# Side-chain preferences of a minibinder against Anopheles gambiae D7R1

The target is the short form salivary protein D7R1 of Anopheles gambiae: NTVKKCEKKMPASLKSQLCEIRKYKLLDTPDMDKHMDCVMKALDFVRPDGTGDYHKLIKPLNAIEKDRKHDFNLEKCGGQTQHLPVGKRANAYYKCLVESTSGDAFKKVFDTVELVKAKKLPALSQYSSVVDKLMKKIDDKICN

The starting design is a 63-residue helical minibinder: GPSPEYEQAFADRFLADDDFANRSIRQMMKDEALLDMIIDIADEDEEFAEAYLRFLAIYEAQQ

Predicted structure:
Amino acid sequence: NTVKKCEKKMPASLKSQLCEIRKYKLLDTPDMDKHMDCVMKALDFVRPDGTGDYHKLIKPLNAIEKDRKHDFNLEKCGGQTQHLPVGKRANAYYKCLVESTSGDAFKKVFDTVELVKAKKLPALSQYSSVVDKLMKKIDDKICN
Amino acid sequence: GPSPEYEQAFADRFLADDDFANRSIRQMMKDEALLDMIIDIADEDEEFAEAYLRFLAIYEAQQ
Repeated sequence: NTVKKCEKKMPASLKSQLCEIRKYKLLDTPDMDKHMDCVMKALDFVRPDGTGDYHKLIKPLNAIEKDRKHDFNLEKCGGQTQHLPVGKRANAYYKCLVESTSGDAFKKVFDTVELVKAKKLPALSQYSSVVDKLMKKIDDKICN
Repeated sequence: GPSPEYEQAFADRFLADDDFANRSIRQMMKDEALLDMIIDIADEDEEFAEAYLRFLAIYEAQQ
């Protein structure tokens, strides 16, 4: 249950866009819905039914920058997407968070948790410049 | 890149010498080539990967 495992089984239609997707390109297609359902579950940001898991994100976001906007954005994005069909929720939640004023902080949390799950960072790591360096090395291997 | 012999010697010293391991973790923060080598070793050597995570956690606790 890692992002890498989701990427290995990614639909062929998305594989040519892997590098853009890893840089947070947003897509509203059924293939992207399937991919982000896998990814967001692997990172524990959504529950098994695709609904956003507020408690997994609020503390990490506030560790990047403590701001009431994170609470507002998590509740808004959870509320807007929980009524969608199960398979569409995770991608919609992801898109809502990336587009929100919490988006920059969310990307840092996303990268950190991806690396923790991949065993490239210790389990309790918080975001730091190490995250950016490690992601650059990983992305260089994938995209170059 | 570094030779396999150089990488193995680095890994052996990292596992045997805590001060060397701590210095290596601090240095990789400002030396991209060292970071690349450490991650390449960790990808292929599970014992080294576990030590890497332990010393990185020590480094993070000191920040």

The site comprises a target helix bearing V130, K133, L134, K137 and K141, faced mainly by binder helix 3, and a target loop from K119 to S128, faced by binder helix 4. All structures and binding outcomes here are computed rather than measured. Each mutant is compared with the parent sequence, the best design up to that point, and its substitutions are kept only where stated.

## Polar contacts and the binder's outer surface

The first mutant combines D36->E, D43->E and E60->N. Binder D36 forms a salt bridge with target K137, D43 pairs with target K120 and K141, and E60 touches target P122 and hydrogen-bonds to S125. With all three applied, predicted binding falls sharply. The complex cannot be modelled reliably; altered side-chain lengths may misplace the polar groups, but no single substitution can be blamed.

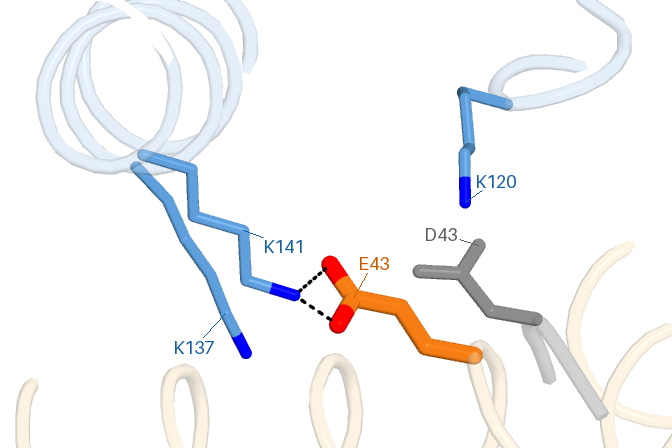
D43->E near target K120, K137 and K141, with the old side chain gray, the new one orange and target residues blue. The close-ups each come from a single predicted structure, whose polar contacts are dashed; only those that persist from model to model count as bonds in the text.

P4->E replaces a helix 1 proline that has no stable contact with the target. Applied to the parent sequence, it is predicted to be binding-neutral. The glutamate finds no partner either, which probably explains the indifference.

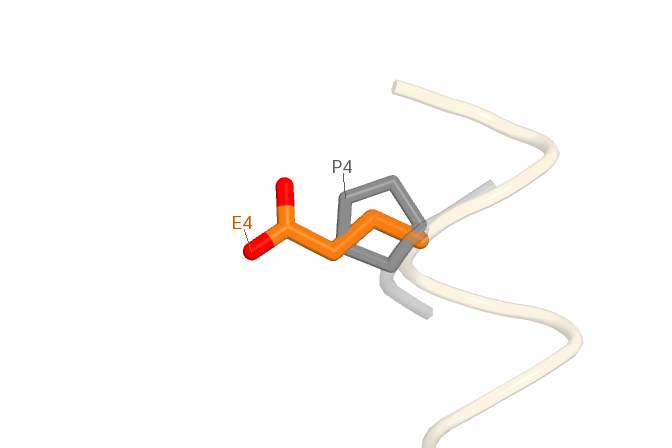
P4->E, with no target residue close enough to draw.

E60->Q removes the charge from the residue lying against target P122 and S125. It makes for an essentially unchanged binder in the prediction. Glutamine still touches P122 and hydrogen-bonds to S125, suggesting that this bond needs no charge.

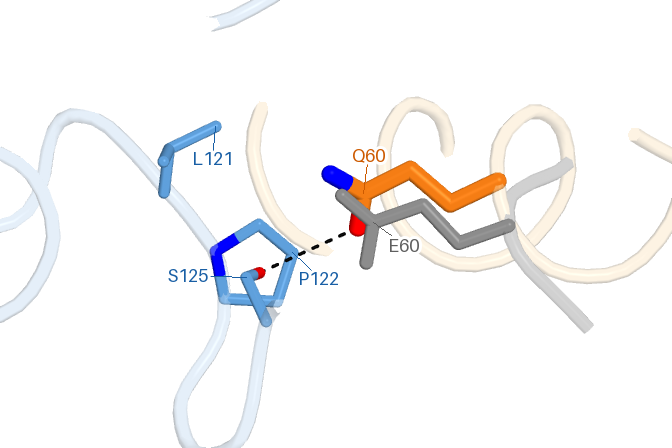
E60->Q beside target L121, P122 and S125.

## The hydrophobic patch and its flanking lysines

L35->Q, L53->E and A57->V come together. Binder L35 rests on target K133 and L134, L53 on target K119 through P122, and A57 on P122. The combination is predicted to be very harmful to binding, and no dependable arrangement of the complex emerges. Putting polar groups into nonpolar contacts is a plausible cause, although the individual effects cannot be separated.

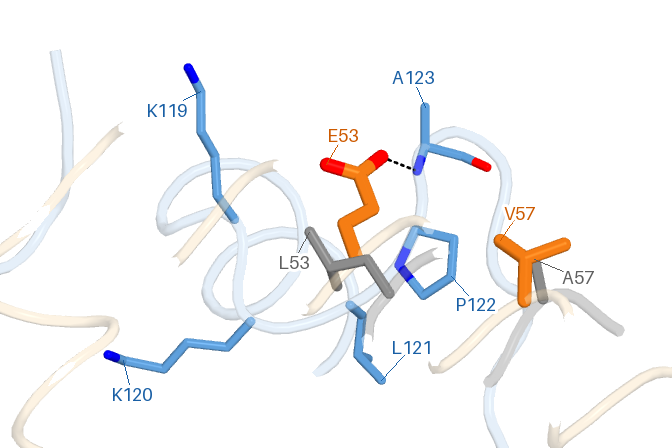
L53->E and A57->V beside target K119 through A123.

The next mutant carries L35->W, I39->Q and D43->E. In the parent sequence, L35 and I39 together cover target K133, L134 and K137, while D43 pairs with target K120 and K141. The mutant is expected to grip less firmly. The binder shifts: W35 meets target K120, L134 and K137, Q39 hydrogen-bonds to K120, and E43 only grazes target K4. The new contacts apparently do not repay the lost packing and salt bridges.

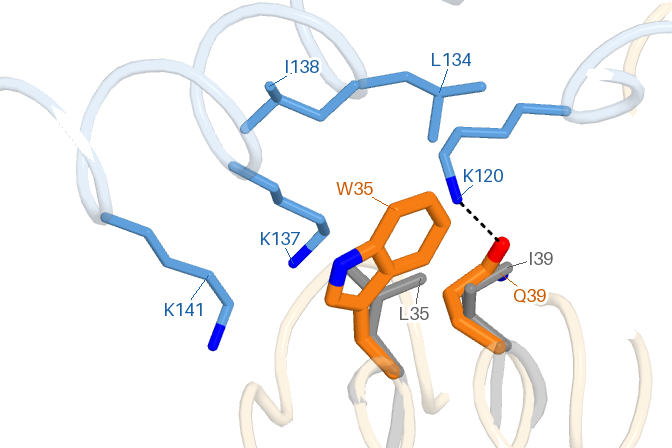
L35->W and I39->Q near target K120, L134, K137, I138 and K141, with the old binder laid onto the new pose.

L53->I moves the branch point of the side chain covering target K119 through P122. If it is applied, predicted binding goes down. Isoleucine touches the same residues, but elsewhere binder L35 leaves target K133 and D36 stops resting against K137. The shape of leucine may help seat the whole binder.

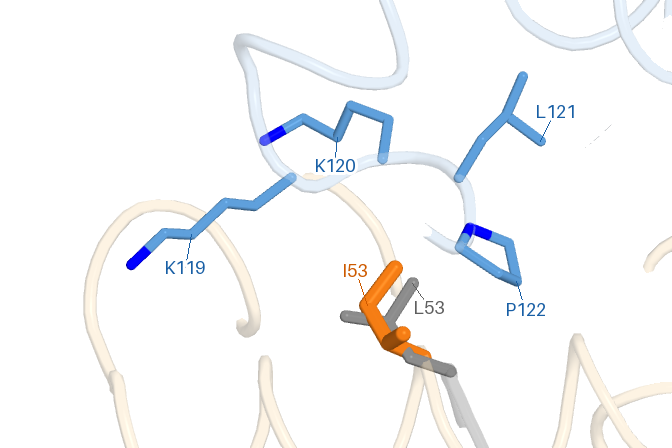
L53->I against target K119, K120, L121 and P122.

D43->W puts a large aromatic residue in place of the partner of target K120 and K141. In this parent sequence it strongly disfavors predicted binding. No reliable binding mode is found, perhaps because this version of the interface depends on those salt bridges.

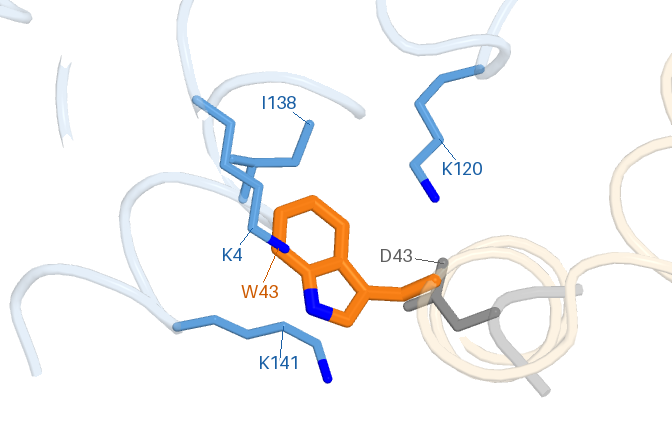
D43->W with target K4, K120, I138 and K141.

L56->Y changes a helix 4 residue that touches only target P122. It makes for a far better predicted binder and enters the parent sequence. Tyrosine reaches target L121, P122 and V130, and binder E60 gains a hydrogen bond to the backbone of target Q126. The ring probably fills space between the target's loop and helix that leucine cannot span.

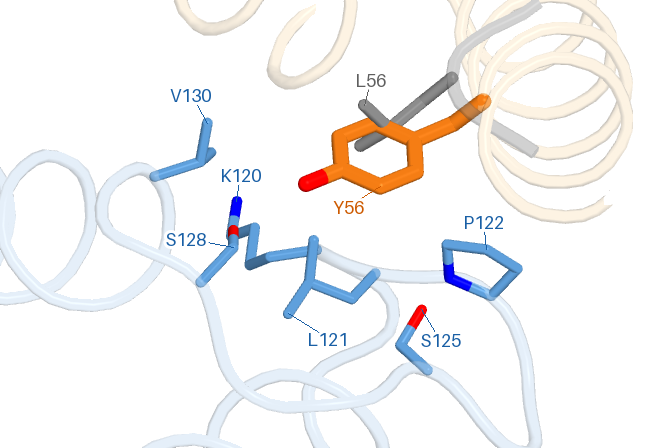
L56->Y among target K120, L121, P122, S125, S128 and V130.

L35->W, I39->W and A57->W enlarge residues that contact, respectively, target K133 and L134, L134 and K137, and P122. Their computed effect on binding is very harmful. Each tryptophan touches the target, W39 extending to K120 and I138, but the binder moves and salt bridges from its D40 and D43 give way to others from E32 and D36. The combined bulk seems to force a poorer fit.

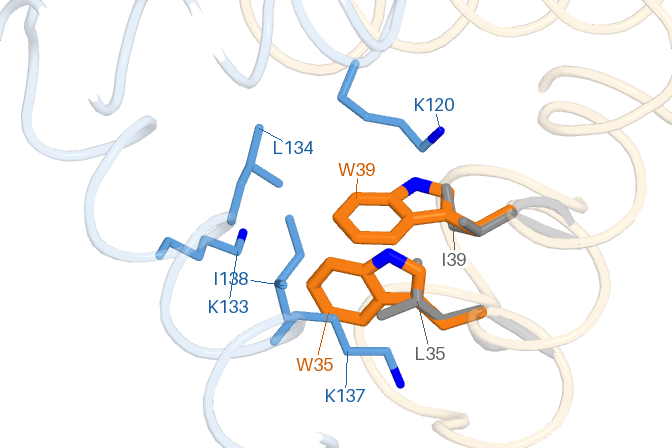
I39->W and L35->W near target K120, K133, L134, K137 and I138, with the old binder laid onto the new pose.

Y52->F removes the hydroxyl from a tyrosine that hydrogen-bonds to the backbone of target K120. The mutant is predicted to grip slightly more firmly and becomes the parent sequence. F52 merely brushes K120, and helix 3 adjusts its contacts: binder L35 trades target L134 for V130, D36 pairs with K137, and the D40–K141 and D43–K120 salt bridges disappear. The hydrogen bond appears dispensable, though the contacts do not clearly explain the gain.

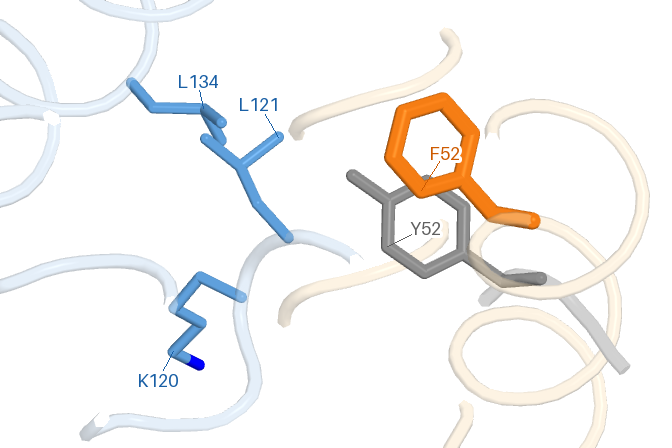
Y52->F beside target K120, L121 and L134.

## Along the target helix and loop

L35->V shortens the residue now lying against target V130 and K133. With this substitution, predicted binding drops steeply. Valine contacts target K133 and L134, while binder I39 loses K133 and L53 loses K120. Its shorter reach and lower helix propensity may both contribute.

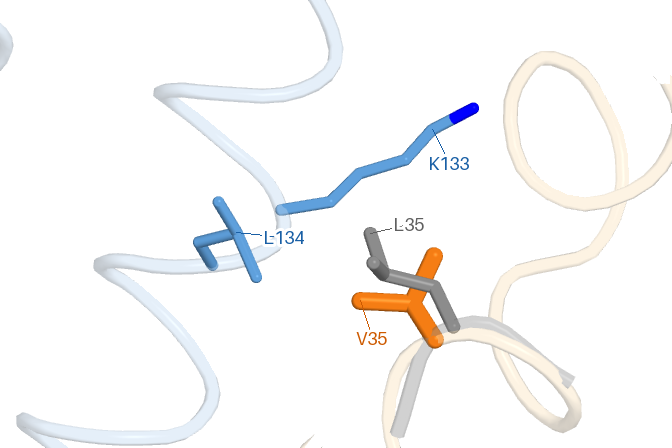
L35->V near target K133 and L134, with the old binder laid onto the new pose.

L35->E instead brings a charge to that contact with target V130 and K133. Applied to the parent sequence, it disfavors modelled binding. Glutamate stays against K133 and hydrogen-bonds to target S129, but the salt bridge from binder D36 to K137 is lost. A polar bond seems a poor exchange for leucine's nonpolar surface.

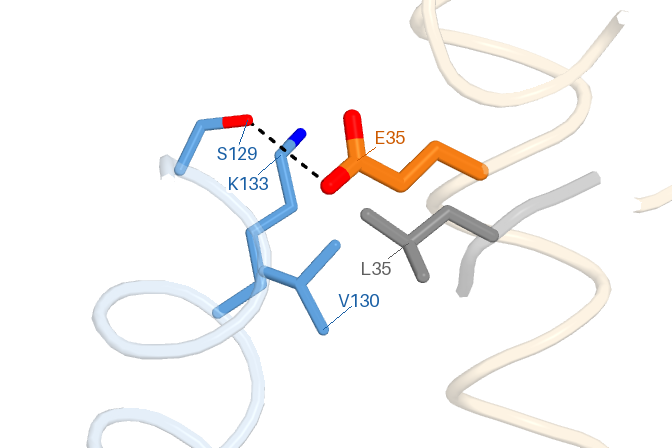
L35->E beside target S129, V130 and K133.

E7->K, D45->N and E60->Q each remove an acidic group. Binder E7 and D45 have no persistent target contact, whereas E60 hydrogen-bonds to target S125 and the Q126 backbone. Together they make for a slightly better predicted binder, and all are kept. Q60 preserves those bonds, and K7 and N45 remain outside the interface. Reduced negative charge may help, but no one substitution can be credited.

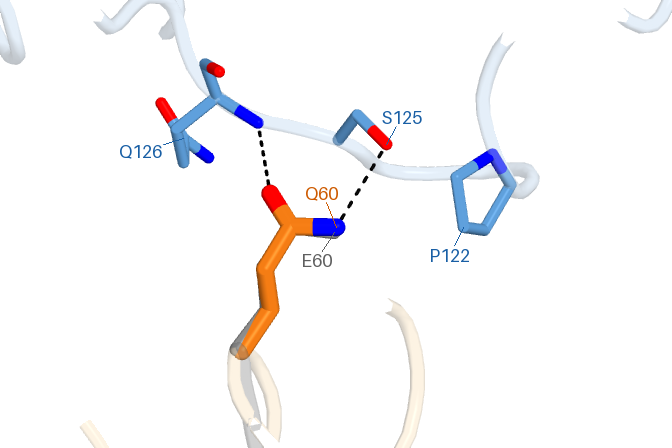
E60->Q beside target P122, S125 and Q126.

A42->V enlarges a helix 3 residue with no lasting target contact. It is predicted to benefit binding and joins the parent sequence. Valine just reaches target L134, while binder L35 loses V130. It may fill a gap at the edge of the hydrophobic patch, although so light a contact is an incomplete explanation.

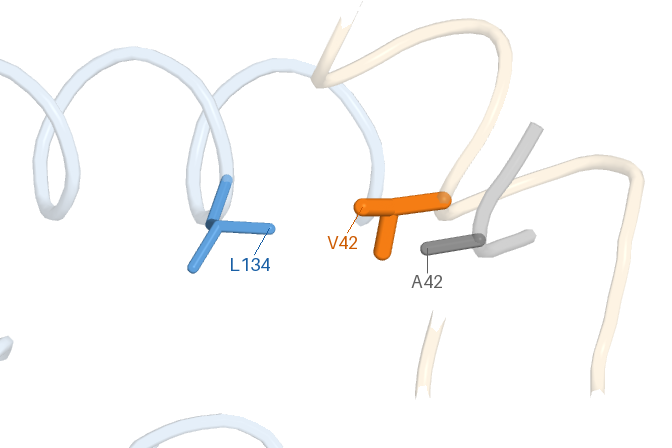
A42->V near target L134.

Q60->Y replaces the hydrogen-bonding partner of target S125 and the Q126 backbone. The resulting binder is expected to hold the target less firmly. Tyrosine nevertheless lies along target L124 through Q126, hydrogen-bonding to L124 and Q126. These broader contacts do not explain the decline.

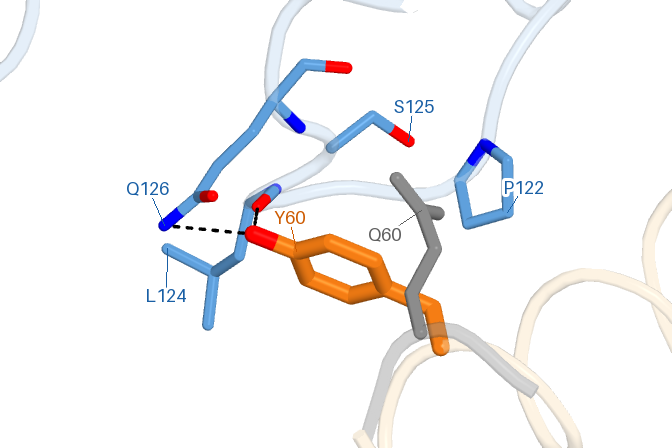
Q60->Y with target P122, L124, S125 and Q126.

D43->W returns in a parent sequence where the aspartate touches target K137 and pairs with K141. Its predicted effect on binding is inconsequential. Tryptophan lies against target K137, I138 and K141, plausibly replacing the salt bridge with packing. The contrast with its earlier result may arise because D43 no longer pairs with K120, or because binder Y56 now steadies the interface.

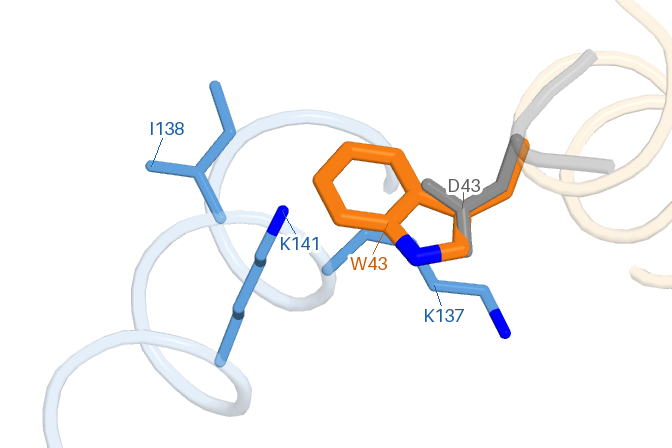
D43->W against target K137, I138 and K141.

L35->E also recurs, with the leucine now touching only target K133. If it is applied, predicted binding probably goes down. Glutamate forms a salt bridge with K133, hydrogen-bonds to S129 and touches V130, but binder M29, E32 and Q60 each lose a contact. Again, polar interactions seem not to compensate for leucine.

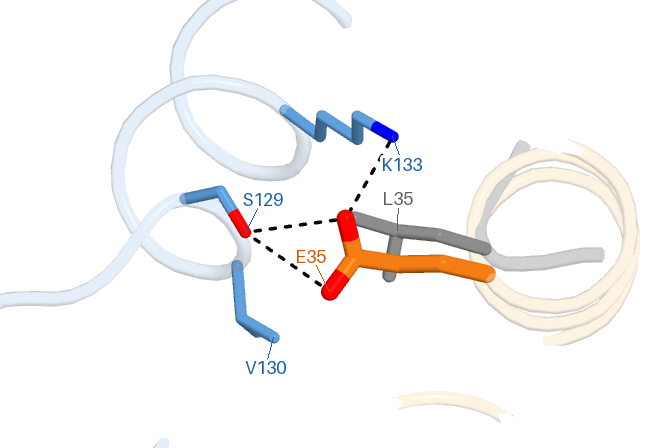
L35->E with target S129, V130 and K133.

## The binder's N-terminal region

P2->S, K7->E and A11->M alter binder residues that have no stable target contact. Applied together, they disfavor predicted binding. None of the new residues engages the target, so contacts offer no explanation; an effect on the binder's fold or net charge is possible.

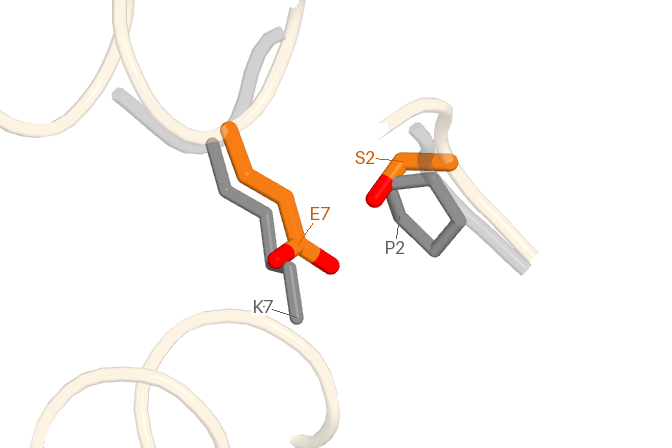
P2->S and K7->E, with no target residue close enough to draw.

## The interface as a whole

The best design carries E7->K, A42->V, D45->N, Y52->F, L56->Y and E60->Q. Its interface is confidently modelled, and it is predicted to bind far better than the starting design. Its sequence is: GPSPEYKQAFADRFLADDDFANRSIRQMMKDEALLDMIIDIVDENEEFAEAFLRFYAIYQAQQ

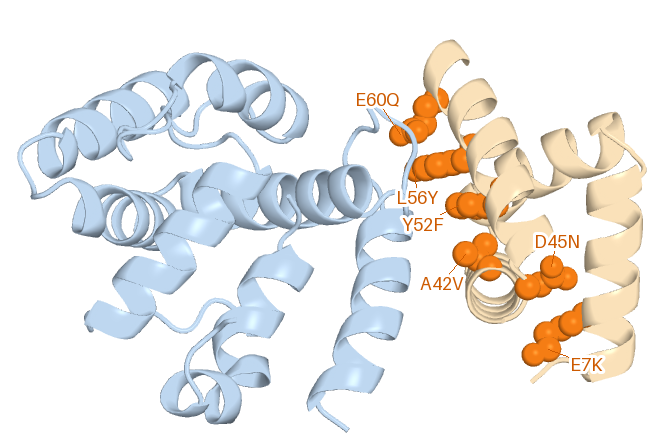
The final complex, with the target pale blue, the binder pale orange and side chains that differ from the start as orange spheres.

Against the target loop, the predictions favor tyrosine at binder position 56, spanning target L121, P122 and V130 and, in the final model, hydrogen-bonding to S128. Beside it they prefer leucine to isoleucine at 53, and phenylalanine slightly to tyrosine at 52. Position 60 suits glutamine or glutamate, either of which hydrogen-bonds to target S125.

Against the target helix, they favor leucine at binder position 35 and valine at 42, with I39 retained across target K133, L134 and K137. Binder E32, D36, D40 and D43 border these nonpolar residues and pair with target K133, K137 and K141, although the need for D43 depends on the rest of the sequence.

The predictions disfavor valine or glutamate at 35, tyrosine at 60, and several polar or bulky replacements at once in the hydrophobic patch. Throughout, a well-fitting side chain appears to matter more than additional contacts.